Engineer: This site sets a greasy patch of methionines and leucines beside charged side chains and exposed backbone. How does one antibody bury the first while replacing the water around the rest? The target is the phosphocarrier protein NPr from Alphaproteobacteria, and the binder is an Fv.

Target sequence: MPTRRFEIVNEKGLHARASARFVETVELFDARARVARDGLVAEGDSLMGLLMLTASRGTTIEVEASGAEAEAMLDALGELIATRFGEEM

Starting design: VH: QVQLQQSGPRLVRPSQTLSLTCAISGDSVTTIGAIWSWIRQSPSRGLEWLGRTFYHEDWYNDYAVSVKSRITVNPDTSRNQFTLQLNSVTPEDTALYYCARSSPSRRYFGSTYFEYWGQGTLVTVSS VL: QSALTQPASVSGSPGQSITISCTGTSSDVRLNHDVNWYQQHPDKAPKVLLYEDSKRPSGVSSRFSGSKSGNTASLTISGLQAEDQADYHCSSYLRSNSWVFGGGTKLTVL

Structure prediction before any mutation:
Amino acid sequence: MPTRRFEIVNEKGLHARASARFVETVELFDARARVARDGLVAEGDSLMGLLMLTASRGTTIEVEASGAEAEAMLDALGELIATRFGEEM
Amino acid sequence: QVQLQQSGPRLVRPSQTLSLTCAISGDSVTTIGAIWSWIRQSPSRGLEWLGRTFYHEDWYNDYAVSVKSRITVNPDTSRNQFTLQLNSVTPEDTALYYCARSSPSRRYFGSTYFEYWGQGTLVTVSS
Amino acid sequence: QSALTQPASVSGSPGQSITISCTGTSSDVRLNHDVNWYQQHPDKAPKVLLYEDSKRPSGVSSRFSGSKSGNTASLTISGLQAEDQADYHCSSYLRSNSWVFGGGTKLTVL
Repeated sequence: MPTRRFEIVNEKGLHARASARFVETVELFDARARVARDGLVAEGDSLMGLLMLTASRGTTIEVEASGAEAEAMLDALGELIATRFGEEM
Repeated sequence: QVQLQQSGPRLVRPSQTLSLTCAISGDSVTTIGAIWSWIRQSPSRGLEWLGRTFYHEDWYNDYAVSVKSRITVNPDTSRNQFTLQLNSVTPEDTALYYCARSSPSRRYFGSTYFEYWGQGTLVTVSS
Repeated sequence: QSALTQPASVSGSPGQSITISCTGTSSDVRLNHDVNWYQQHPDKAPKVLLYEDSKRPSGVSSRFSGSKSGNTASLTISGLQAEDQADYHCSSYLRSNSWVFGGGTKLTVL
């Protein structure tokens, strides 16, 4: 099962809007994402779960993917994070 | 201990709005991590999740596809309760309705389970 | 019909073990998320027995155990007792905000 680490780079981190974009991206793929931070784990398609991770700017999240489109999903998530979830800062 | 007490009418006419209330004690409707759901049970469909609300900096809702055009789940922080409104009911909405609270584990915020249930309210929809 | 299939009924004698299955109804209905199990006695609300496929909440007997393999989850009740006579429901999240319950299994203790 592929796993990648991503650094959160947008000013507000995984707040409500960013987490909603994360969920939307995960749901585009025939894949499952489990997102970890400091021993806390959330499902990548769970808005409540992602919010509870409290991943602020500068933190690293680890995403473990499974399913037919796991690598494509991880690529999309990496792009989403690198472009700050579409936020200017 | 968390307790959920339901109230609302037992008979609703077709085309009207079904409204139920779930009063919460031993917890707050705004507790972070808590998810407040409505579930119904009928002989033909068994247990059926309808929708939920939860608070995290703002209020969020998710609704089952089968009812999403007709359902609203609202919190009421001043009374520490949450409500179900189901519009345009038909006899197929006749069921035993439950409110429930989901409780994720401290370290795993994945799928949750319904740990606390209200007592149930049998609602009949007929002329 | 539910997206999760359970047998309509099962029976056993006191002291026996029984297993109740919960399967996605087609190859396209996959149990990718945790499966929960609920026990429901007549005229009562459901009570959670297992969560995260096999974990027991505090106060639930170790006679209840669970597993998941492929697209099937299983609840096993060992040392069957008269008070185990109830309905049993599996539940899981499927995609697109689809929290589903199986159709339920009536367990009769003979």

Analyst: Every structure and outcome here is a model's prediction, plausible but never measured. Numbering runs sequentially along each chain, not by an antibody scheme. At the start, the heavy chain covers the target's helical L47, L51, M48 and M52, and CDR-H3 pairs its backbone with target V41. The light chain meets the polar side, around target E27, R32 and D45. Each design is compared with the best so far, the incumbent.

Engineer: Heavy Y55, in CDR-H2, only grazes target M48. How is binding affected by heavy Y55W?

Analyst: It isn't, really, in the prediction. The tryptophan finds no lasting contact with the target, so its larger ring probably has nothing to contribute. The starting design remains the incumbent.

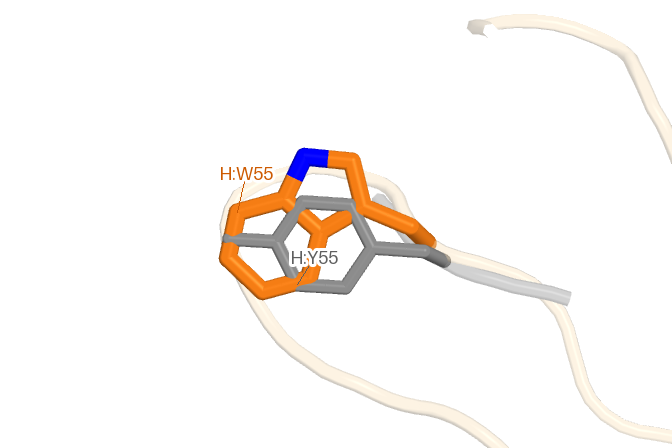
Heavy Y55W, with the old side chain gray and the new one orange; target residues, blue in close-ups, are too distant to be drawn here. Throughout, dashed lines are the polar contacts of just the one model drawn; the description keeps to bonds found in a majority of the models.

Engineer: Heavy R107, in CDR-H3, hydrogen-bonds to the backbone of target G39 and pairs its own backbone with target V41. True or false: heavy R107G would boost affinity.

Analyst: False; predicted affinity stays about level, and the incumbent stands. Glycine keeps the V41 bond, which needs no side chain. The G39 bond goes, and heavy F109 loses touch with target L53, but those contacts seem to count for little in this design.

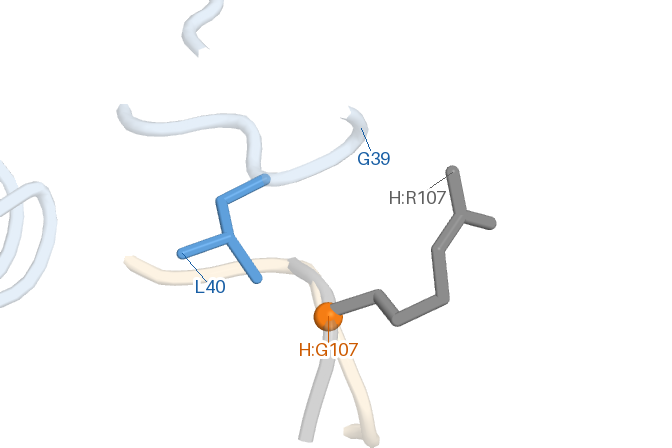
Heavy R107G beside target G39 and L40.

Engineer: Light Y93, in CDR-L3, rests against target D45. Pick the word for the light Y93K design's binding: stronger or weaker?

Analyst: Stronger, as modelled. Lysine still lies against D45, but now forms salt bridges with target E27 and D45 and a hydrogen bond to the D45 backbone. Placing a positive charge among acidic side chains probably outweighs the bond that light R95 loses to the backbone of target F29. This becomes the incumbent.

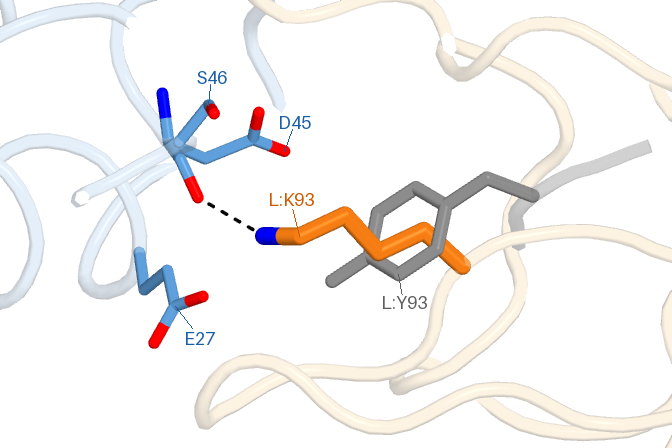
Light Y93K with target E27, D45 and S46.

Engineer: That lysine bridges target E27 and D45, while light N32, in CDR-L1, just brushes target D30 and R32. Does light N32R + K93R do anything to binding at all?

Analyst: Yes, it is predicted to strengthen it, and both swaps carry forward. Light R32 forms a salt bridge with target D30, and its backbone hydrogen-bonds to target R32. Light R93 keeps the packing and salt bridge at D45 but gives up E27.

Elsewhere, light R95 regains its bond to target F29, and heavy R107 settles against target L40. Like charges also separate: light D34 from target E43, and light K68 from target R32. Better charge matching is a plausible reason, though neither swap can take the credit alone.

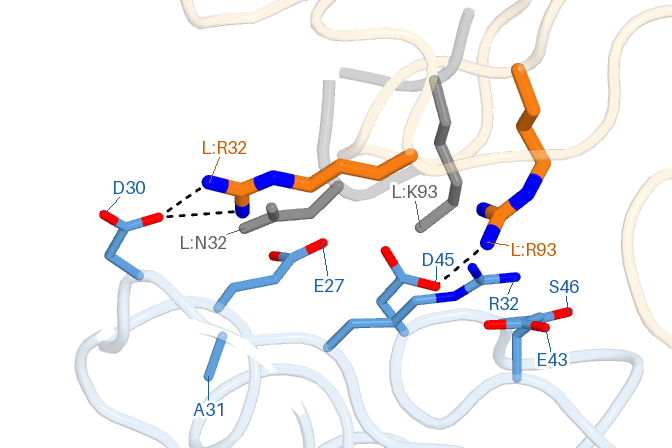
Light N32R + K93R with target residues including E27, D30, R32 and D45.

Engineer: Heavy D58, in CDR-H2, has no consistent contact with the target. Would heavy D58E be a step backward?

Analyst: No, the prediction is more like standing still. Glutamate carries the same charge a little farther and only skims target A16, probably too lightly to matter. The incumbent is unchanged.

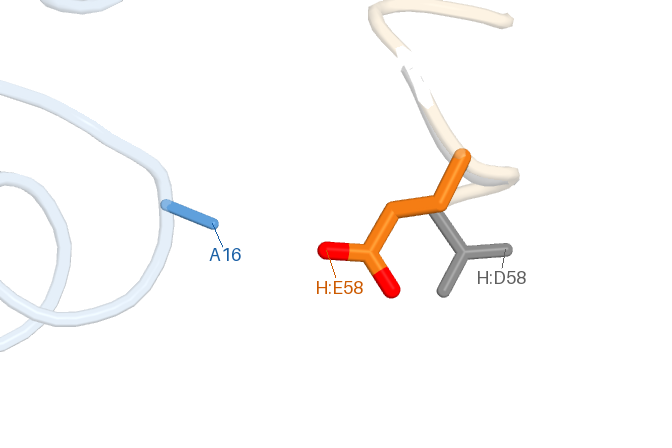
Heavy D58E near target A16.

Engineer: Heavy H56, in CDR-H2, leans on target L51, and light R93 sits against target D45 in a salt bridge. How is binding affected by heavy H56Y + light R93K?

Analyst: Negatively, in the model, so neither swap is kept. The tyrosine touches target M48 as well as L51, but heavy Y60 loses L51. The lysine retains the D45 salt bridge without the packing. The bigger ring may displace its neighbour, or lysine may fit less snugly than arginine; this pair cannot separate the two.

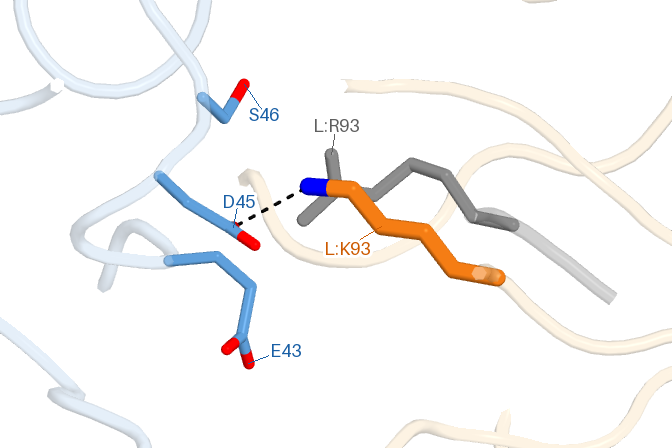
Light R93K with target E43, D45 and S46.

Engineer: In CDR-L3, light R95 lies along target E27 and hydrogen-bonds to the backbone of target F29. Light N97 is at the fringe of target D45, S46 and L47. True or false: light R95N + N97S would boost affinity.

Analyst: False; predicted affinity drops sharply, and the incumbent stays. Light N95 only grazes target D45, and light S97 holds no stable contact. Light S96 picks up a hydrogen bond to target E27 and packs against E27 and D45, apparently without making up the difference. Losing arginine's reach is a likely cost, but the other swap may contribute.

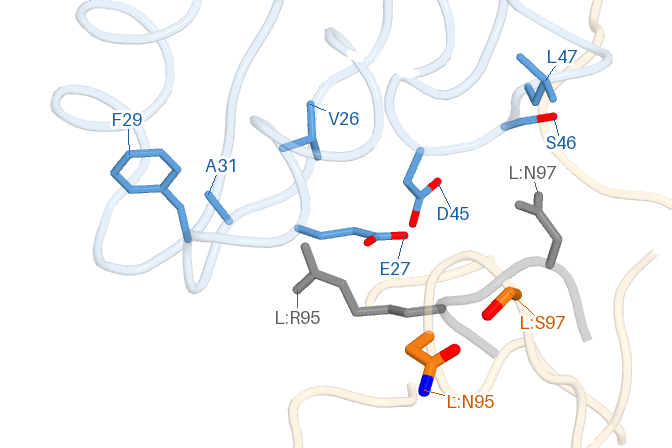
Light R95N + N97S with target residues including E27, F29, D45 and L47.

Engineer: Back in the incumbent, light R95 holds target E27 and F29. Is binding stronger or weaker with light R95L?

Analyst: Weaker, by prediction, so arginine stays. Leucine makes only glancing contact with target E27 and D45, and heavy R107 comes away from target L40. A hydrocarbon side chain cannot donate a hydrogen bond to backbone oxygen, which probably makes it a poor match for this polar spot.

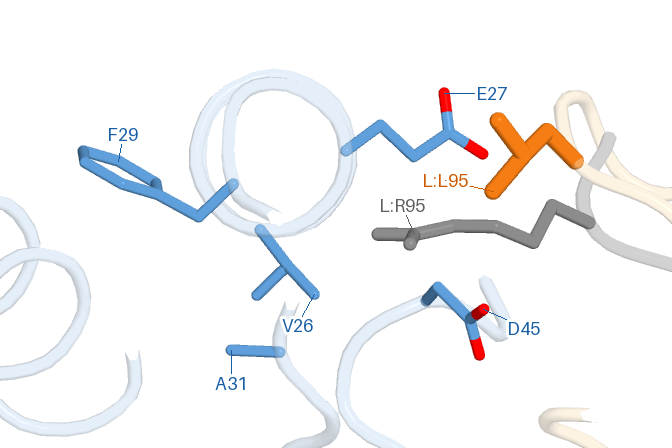
Light R95L with target V26, E27, F29, A31 and D45.

Engineer: Heavy F54, in CDR-H2, presses against target M48. Would heavy F54V be a step backward?

Analyst: Yes, computed binding worsens, and the swap is dropped. Valine still touches M48, but the surrounding packing shifts. Heavy H56 gains target M48 and M52, and heavy Y60 gains M48. Meanwhile heavy I35, P104 and F109 lose target M48, M52 and G49, respectively. The broad aromatic ring may support a fit around the flexible methionine that a smaller side chain cannot.

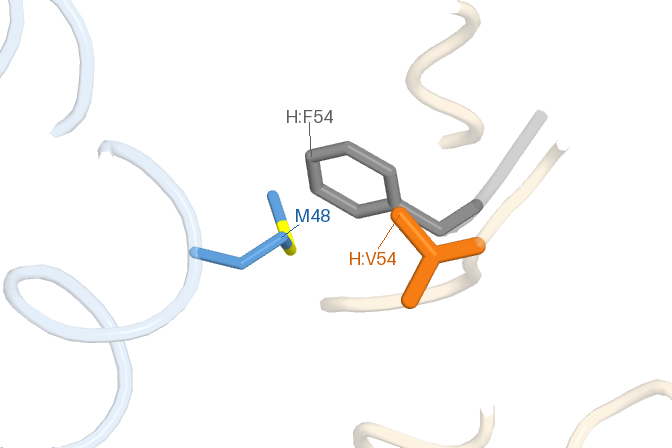
Heavy F54V beside target M48.

Engineer: Take light R95 again, with its contacts at target E27 and F29. Does light R95N by itself do anything to binding?

Analyst: Yes, it weakens it in the prediction, and the incumbent holds. Asparagine merely brushes target D45, and light S96 loses its backbone bond to target E27. Polarity alone seems insufficient without arginine's length and charge. The decline is smaller than with light R95N + N97S, suggesting that N97S adds harm in that pairing.

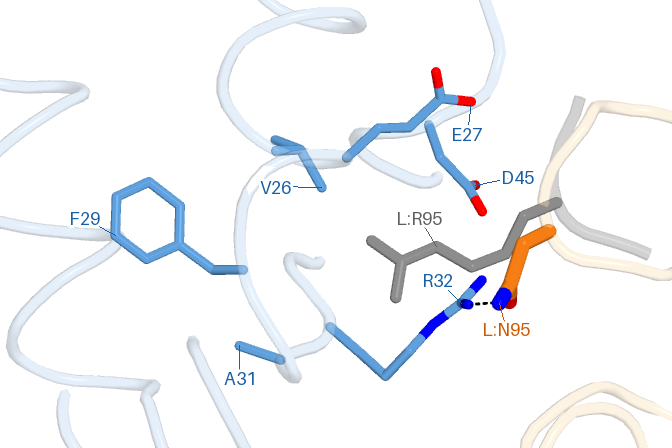
Light R95N with target residues including E27, F29, R32 and D45.

Engineer: With heavy H56 on target L51, and light R95 on target E27 and F29, how is binding affected by heavy H56Y + light R95G?

Analyst: Very negatively, as modelled, and neither swap carries forward. The tyrosine touches target L51 and M52 and hydrogen-bonds to the L51 backbone, while glycine hardly reaches target E27 or D45. Light S96 gains packing and a hydrogen bond at E27, but heavy I35, P104 and R107 lose target M48, M52 and L40, respectively. Removing the arginine probably hurts, as in the single swaps there, although the tyrosine's share is unknown.

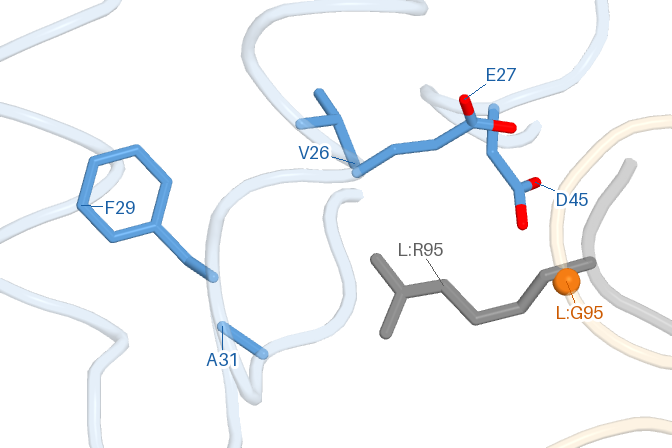
Light R95G with target V26, E27, F29, A31 and D45.

Engineer: Heavy I35, in CDR-H1, and heavy F54 both lie against target M48. True or false: heavy I35Q + F54D would boost affinity.

Analyst: False; expected affinity falls a long way, so the incumbent remains. Glutamine scarcely meets M48, while aspartate stays against it and heavy H56 joins in. Heavy F109 loses its packing with target V41. Stripping water from a carboxylate to place it beside methionine is likely costly, though the glutamine's effect is not isolated.

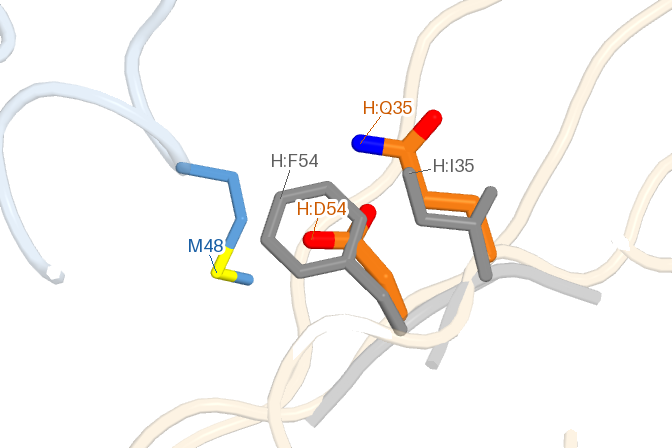
Heavy I35Q + F54D around target M48.

Engineer: In the present incumbent, heavy R107 rests on target L40 and pairs backbones with target V41. Pick the word for heavy R107G in this setting: stronger or weaker?

Analyst: Weaker, the model says, so arginine is retained. The backbone bond survives, but the L40 contact goes. Heavy F109 loses its packing with V41, and heavy P104 loses target M52, which heavy I32 picks up. The same swap is about neutral in the starting design, where the arginine lacks the L40 packing, so its value probably depends on the surrounding interface.

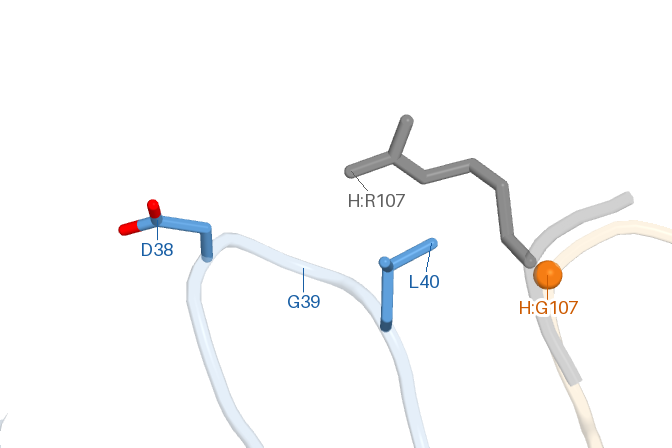
Heavy R107G beside target D38, G39 and L40.

Engineer: Light R93 has both packing and a salt bridge with target D45. Does light R93W do anything to binding?

Analyst: Yes, it is predicted to weaken it, and the swap is not kept. Tryptophan hydrogen-bonds to D45 and lies against target D45 and S46, but cannot form a salt bridge. Light H33 gains contact with target E43, light K68 again approaches the like-charged target R32, and heavy P104 and R107 lose target M52 and L40. Together with the starting tyrosine, this suggests that charge serves better here than aromatic bulk.

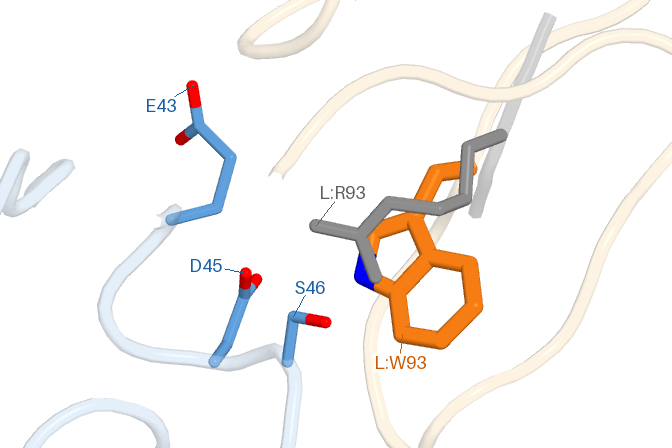
Light R93W with target E43, D45 and S46.

Engineer: Heavy I35 sits against target M48. Would heavy I35A be a step backward?

Analyst: No, it is a predicted step forward and becomes the incumbent. Alanine only just reaches M48, and heavy Y108 loses a hydrogen bond to target R34, so the contacts do not explain the gain. Relief of crowding is possible, but that is a guess.

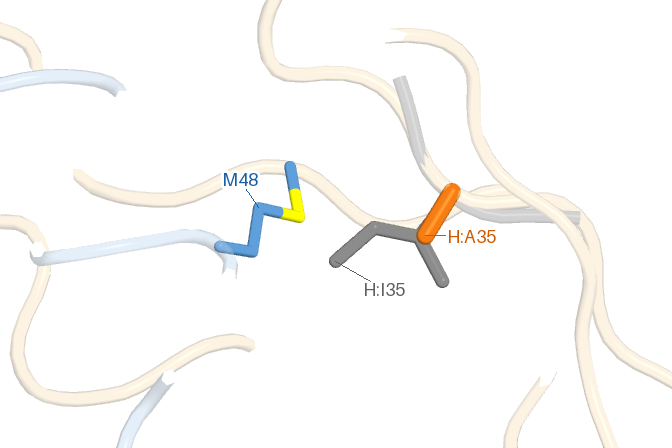
Heavy I35A beside target M48.

Engineer: Which design comes out best overall?

Analyst: The one carrying heavy I35A + light N32R + light Y93R, with light position 93 passing through lysine on the way. It is predicted to bind far better than the start, and its interface is modelled with confidence.

Final design: VH: QVQLQQSGPRLVRPSQTLSLTCAISGDSVTTIGAAWSWIRQSPSRGLEWLGRTFYHEDWYNDYAVSVKSRITVNPDTSRNQFTLQLNSVTPEDTALYYCARSSPSRRYFGSTYFEYWGQGTLVTVSS VL: QSALTQPASVSGSPGQSITISCTGTSSDVRLRHDVNWYQQHPDKAPKVLLYEDSKRPSGVSSRFSGSKSGNTASLTISGLQAEDQADYHCSSRLRSNSWVFGGGTKLTVL

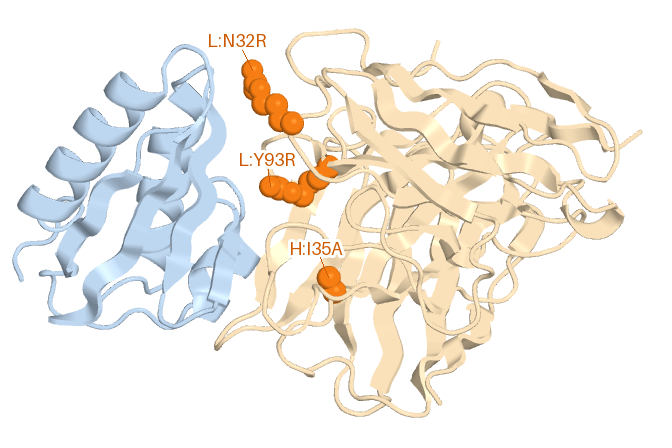
The whole final complex, with the target pale blue, the binder pale orange and the side chains that differ from the start as orange spheres.

Engineer: So what does this target want from a binder?

Analyst: On the polar side, the predictions favor long, positive side chains. Light R32 pairs with target D30, and light R93 with target D45, which light H33 also hydrogen-bonds. Light R95 lies along target E27 and bonds to the backbone of target V26, F29 and A31.

On the greasy side, they favor rings: heavy F54 on target M48, heavy H56 on target L51 and M52, heavy Y60 on target L47 and L51, and heavy P104 on target M52. Heavy position 35 does better with a small alanine than with isoleucine. In CDR-H3, heavy R107 and F109 pair backbones with target V41, the F109 ring nestles among target L40, A42, G49, M52 and L53, and heavy Y108 hydrogen-bonds to target R32 and E43. Several of these residues are never swapped, so their roles rest on modelled contacts alone.

The predictions argue against shorter, neutral residues at light 95, aromatics at light 93, shrinking heavy F54, putting polar and charged groups together against target M48, and removing the heavy R107 side chain from the improved interface.